# Nanobody variants against a YafQ family toxin

The target was a YafQ family toxin protein from the Terrabacteria group.

Target sequence: MLKIRYTPLFKRDYKKILKKHYNPKKFEQVMELLIHRRQSELTRIYKDHALTGKWQGFRELHIEKDWLLIYRIDSNKLTLTLTRTGKHDELL

Starting nanobody (VHH), numbered sequentially along the chain: QLQLVESGGGLVQAGGSMRLSCAASGVIDLYTMGWHRQAPGKQRELVAKIVLFIPSYDDSVKGRFTISRDNTKNTVYLQMNSLKVEDTAVYYCAARGYSPLAKTYWGQGTQVTVSS

All structures and binding outcomes were predicted from modeled interfaces rather than measured.

## Design 1

Changing D to Y at position 29 and F to Y at position 53 gave a poorer predicted binder than the starting parent. In CDR1, D29 had hydrogen-bonded to the backbone of target I4, while F53 in CDR2 lay among target Y6, F10, K11 and Y14. The variant could not be placed reliably, and neither change could be blamed alone.

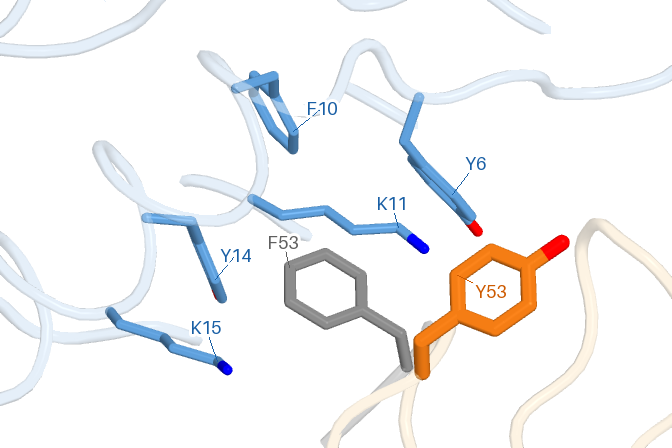
F to Y at position 53, overlaid on the parent's pose near target Y6, F10 and Y14, with the old side chain gray, the new one orange and target residues blue. Dashes in these pictures mark polar contacts in a single prediction; the description keeps to bonds found in a majority of the models.

## Design 2

With L to D at position 52 and Y to F at position 98, the design ranked lower. Binder L52 had contacted target Y6 and F27, and Y98 in CDR3 had contacted target I35. No dependable pose emerged, but a carboxylate would plausibly be costly to bury against aromatic rings.

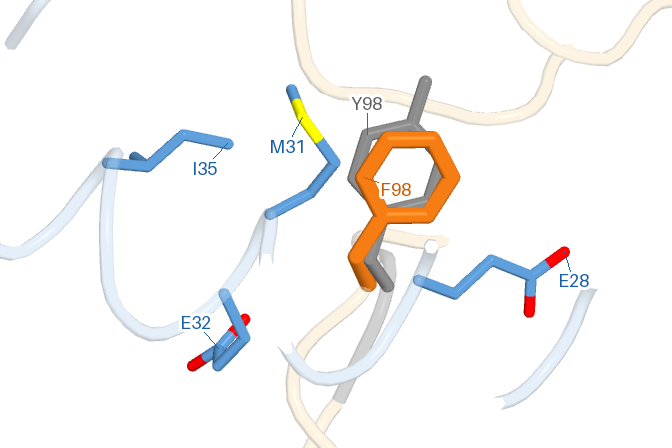
Y to F at position 98, overlaid on the parent's pose near target E28, M31, E32 and I35.

## Design 3

The change of F to E at position 53 was predicted to be deleterious. The variant's placement was uncertain. Glutamate probably could not replace a phenyl ring among target Y6, F10 and Y14, even with K11 nearby.

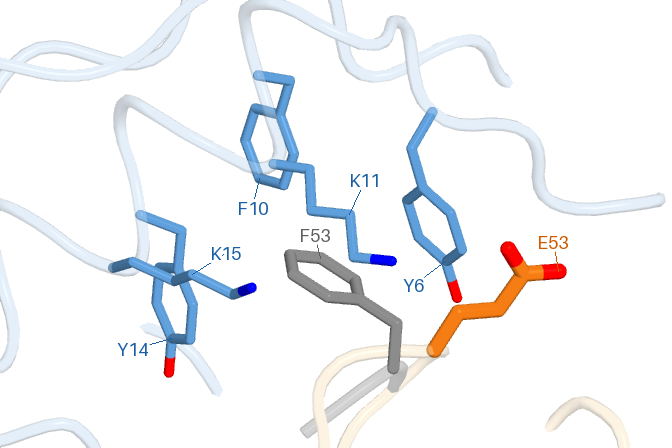
F to E at position 53, with target Y6, F10, K11 and Y14.

## Design 4

On its own, Y to F at position 98 ranked far higher, and this design became the parent. Without the hydroxyl, the ring contacted target E28 instead of I35. Binder D29 gained a salt bridge to target K3, binder L30 exchanged target M1 for M31 and E32, and binder L52 lost target Y6. The benefit may have come from this wider resettling. The result also implicated the aspartate in design 2.

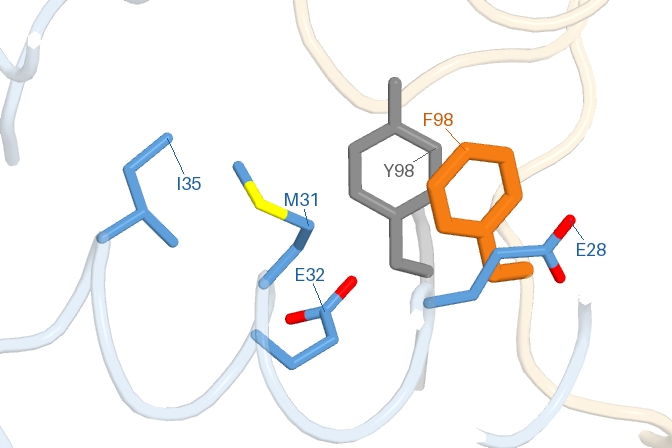
Y to F at position 98, with target E28, M31, E32 and I35.

## Design 5

Predicted binding was weaker with F to W at position 53. The indole kept target Y6, F10, K11 and Y14 but lost K15. Despite some added packing elsewhere, binder D29 lost its salt bridge to target K3 and its hydrogen bond to I4, suggesting that the larger ring displaced CDR1.

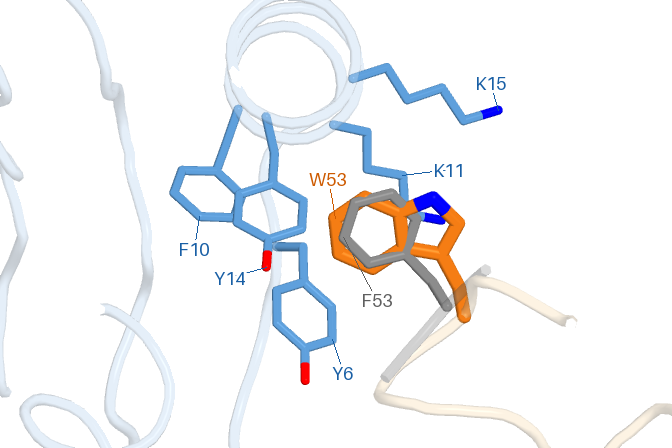
F to W at position 53, with target Y6, F10, Y14 and K15.

## Design 6

Together, I to L at position 54 and F to I at position 98 were predicted to be neutral, and neither was kept. Binder L54 retained target K15 and traded L18 for Y14, while binder I98 still met target E28. Both sites appeared to tolerate another hydrophobic side chain, at least in combination.

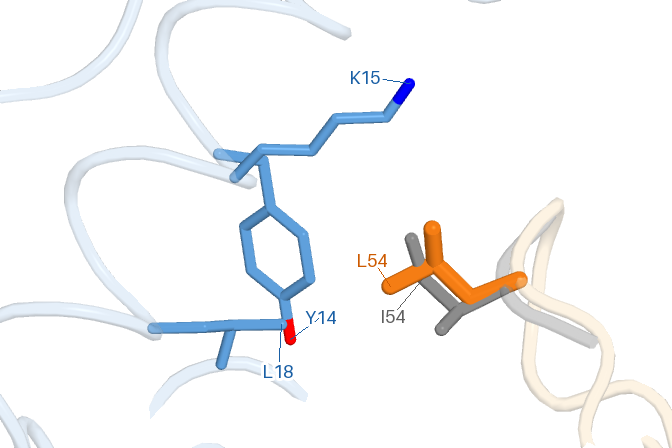
I to L at position 54, with target Y14, K15 and L18.

## Design 7

The design with L to M at position 30 and S to Y at position 56 was expected to be a far stronger binder and became the parent. Binder M30 kept target I35 and reached M1, giving up I4, M31 and E32. Binder Y56 grazed target L18, where serine had made no lasting contact. Binder L52 also regained target Y6, and binder F98 added target M31 and I35. Broader hydrophobic packing may explain the gain, but neither change was isolated.

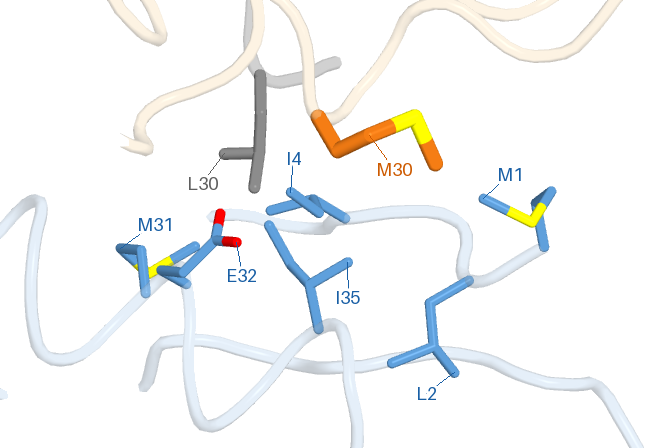
L to M at position 30, with target M1, I4, M31 and I35.

## Design 8

Combining F to L at position 53 with F to H at position 98 made predicted binding far weaker. The parent's F53 had rested against target Y6 and the helix bearing F10 and Y14, and its F98 against target E28, M31 and I35. No reliable pose was found, although a smaller side chain and a more polar ring could each have eroded this packing.

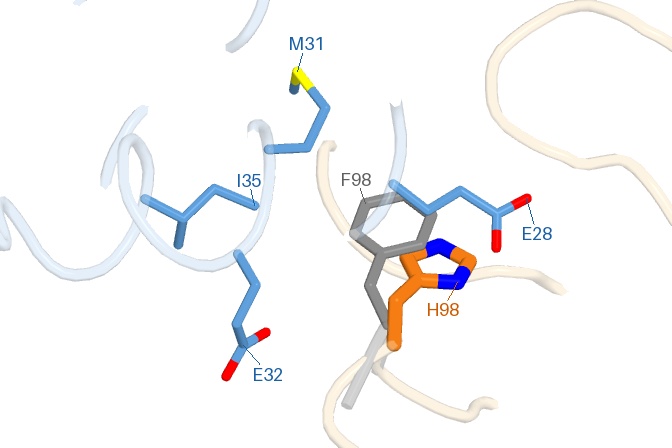
F to H at position 98, overlaid on the parent's pose near target E28, M31 and I35.

## Design 9

The design carrying V to Y at position 51 ranked far lower. In CDR2, valine had only brushed target E28, whereas tyrosine lay against it, and binder V27 lost target M1. These small differences did not explain so large a drop.

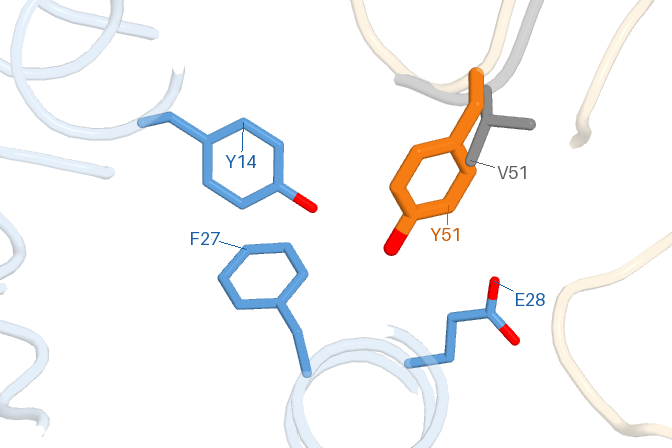
V to Y at position 51, with target Y14, F27 and E28.

## Design 10

Changing L to R at position 52 produced a poorer predicted binder. Leucine had rested on target Y6 and F27, but arginine formed a salt bridge with target E32 in a different pose. The ion pair apparently did not make up for the original hydrophobic fit.

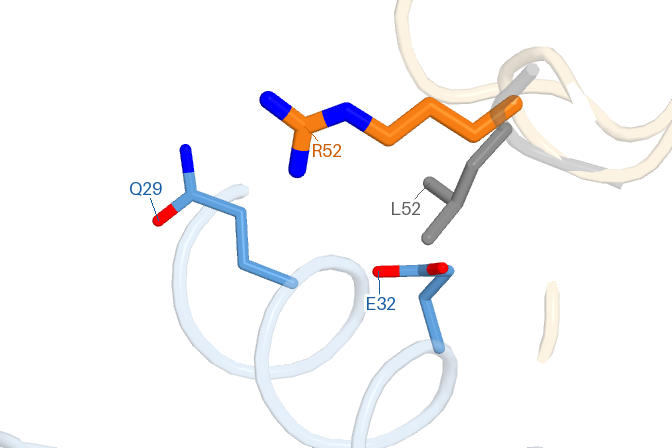
L to R at position 52, with the parent overlaid on the new pose near target Q29 and E32.

## Design 11

The change of V to H at position 51 was predicted to be deleterious. Histidine hydrogen-bonded to target Y14 and E28, where valine had scarcely reached E28. Taken with design 9, this suggested that a bulky ring fitted poorly here even when it added contacts.

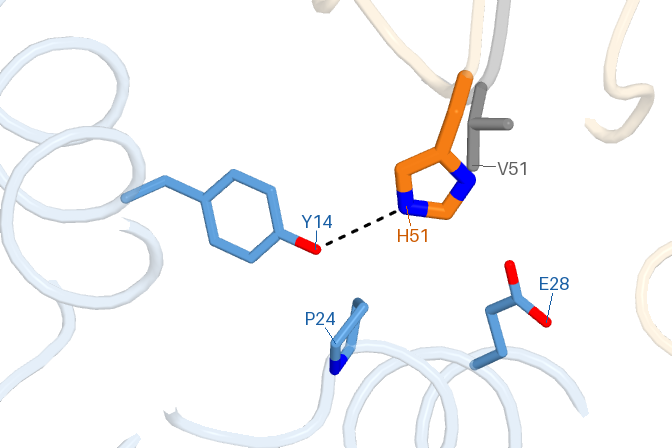
V to H at position 51, with target Y14, P24 and E28.

## Design 12

With V to I at position 27 and F to R at position 53, the design was expected to be a far weaker binder. The pose changed, and binder I27 lacked valine's contacts with target M1 and K3. Binder R53 lay away from the aromatic patch, pairing with target E32 but approaching the like charge of target R38. Loss of the phenyl ring probably contributed, as design 3 suggested.

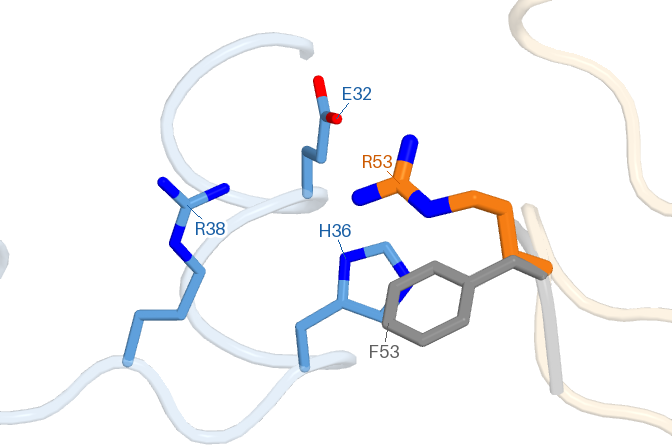
F to R at position 53, with the parent overlaid on the new pose near target E32, H36 and R38.

## Design 13

Predicted binding was weaker after D to N at position 29 and P to N at position 100. Binder N29 preserved the hydrogen bond to the backbone of target I4 but lost the parent's salt bridges to target K3 and R5. Neither residue at binder position 100 made a stable target contact. The lost charge, a looser CDR3 without proline, or both could have been responsible.

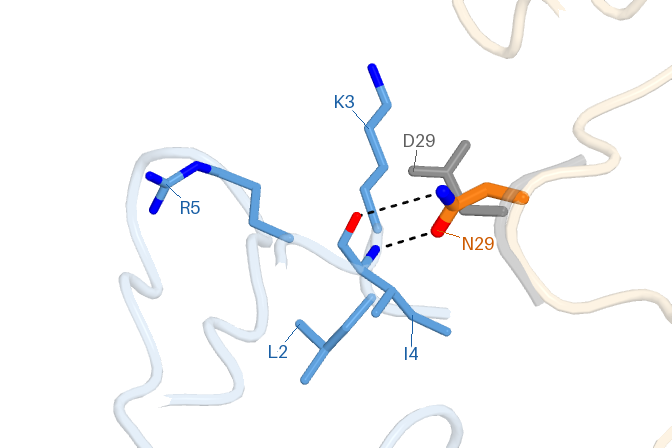
D to N at position 29, with target K3, I4 and R5.

## Design 14

The pairing of M to G at position 30 and S to H at position 99 was predicted to be beneficial and was carried forward. Glycine only skimmed target M1, I4 and I35, while histidine settled against target E32, which serine had hardly reached. Binder Y31 replaced V27 against target M1, binder L52 gained target M31, and binder F98 lost target I35. Either the histidine contact or room freed by glycine may have helped.

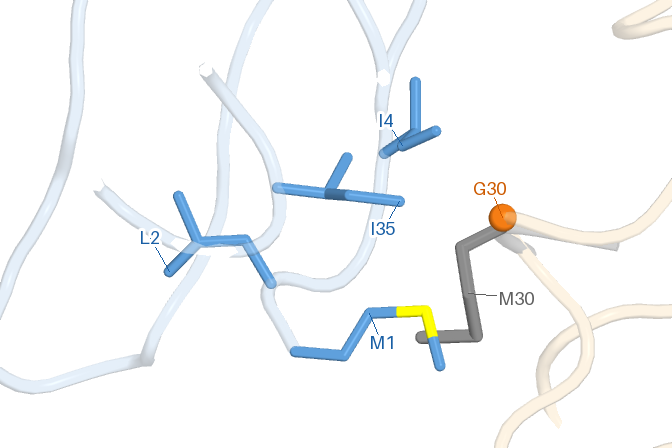
M to G at position 30, with target M1, L2, I4 and I35.

## Design 15

The design with F to N at position 98 ranked lower. Asparagine stayed against target E28 and its backbone hydrogen-bonded to target E32, but contact with M31 disappeared. Hydrophobic coverage of this helix seemed more valuable than the added polar bond.

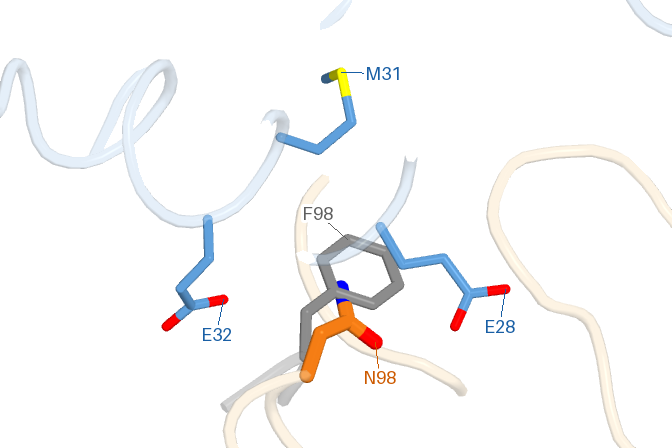
F to N at position 98, with target E28, M31 and E32.

## Design 16

Changing G to R at position 30 and L to G at position 52 gave a far poorer predicted binder. The complex could not be modeled with confidence. Glycine removed a side chain that had contacted target Y6, Y14, F27 and M31, and arginine may have crowded target M1, I4 and I35.

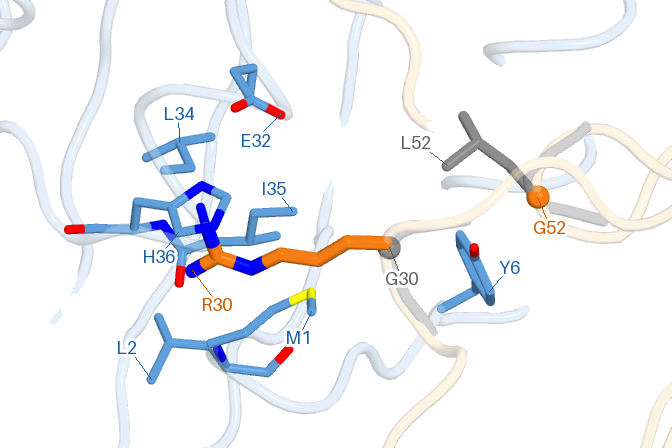
G to R at position 30 and L to G at position 52, overlaid on the parent's pose near target M1, Y6, E32 and I35.

## Design 17

The change of D to S at position 29 was predicted to be neutral, and the parent was retained. Serine kept the hydrogen bond to the backbone of target I4, while binder V27 took over the contact with target K3. This parent's D29 had no salt bridge, which may explain why its charge was dispensable.

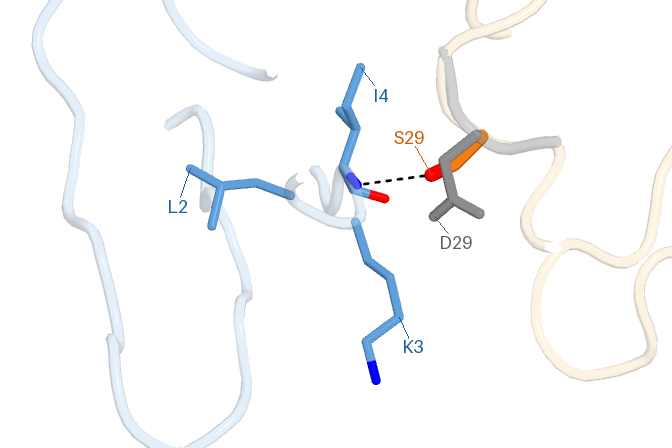
D to S at position 29, with target L2, K3 and I4.

## Design 18

With L to F at position 52 and I to Q at position 54, predicted binding was weaker. Binder F52 added target I4 and E28 but lost Y14, and binder Q54 kept target L18 but not Y14 or K15. Binder F53 also lost target K15, and binder F98 lost target M31. Extra bulk at 52 or polarity at 54 may have loosened the packing.

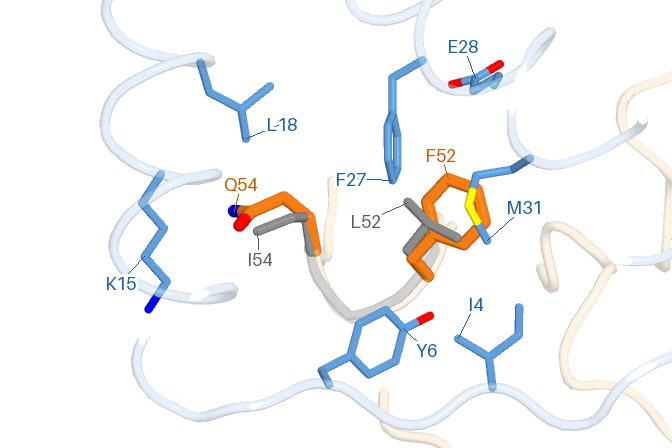
L to F at position 52 and I to Q at position 54, with target Y6, K15, L18, F27 and M31.

## Final design and target preferences

Design 14 was the best overall and ranked far higher than the start, with a confidently predicted interface. It carried L to G at position 30, S to Y at position 56, Y to F at position 98 and S to H at position 99.

Final sequence: QLQLVESGGGLVQAGGSMRLSCAASGVIDGYTMGWHRQAPGKQRELVAKIVLFIPYYDDSVKGRFTISRDNTKNTVYLQMNSLKVEDTAVYYCAARGFHPLAKTYWGQGTQVTVSS

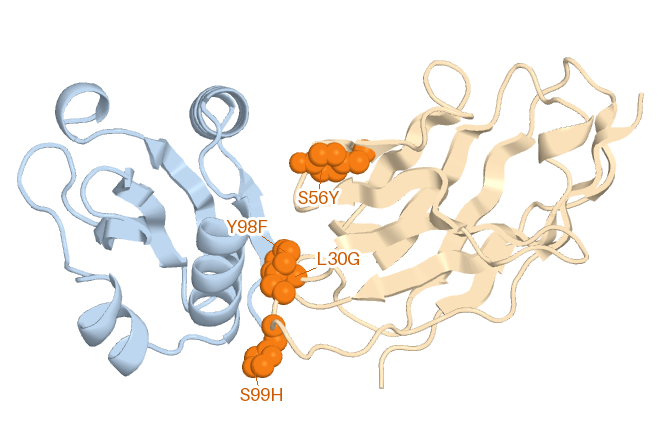
The final complex, with the target pale blue, the binder pale orange and side chains differing from the start as orange spheres.

The predictions favored a hydrophobic CDR2, with L52, F53 and I54 covering target Y6, F10, Y14, L18 and F27, and a compact V51 alongside. In CDR3, they favored nonpolar F98 against target E28 and M31. Binder position 29 suited a small hydrogen-bonding side chain, aspartate or serine, facing the backbone of target I4. Binder G30, Y56 and H99, the last against target E32, were supported only through paired changes.

The predictions disfavored charge at binder positions 52 and 53, tryptophan at 53, bulky rings at 51 and polar side chains at 98. New hydrogen bonds or salt bridges did not improve predicted binding when they came at the expense of hydrophobic packing.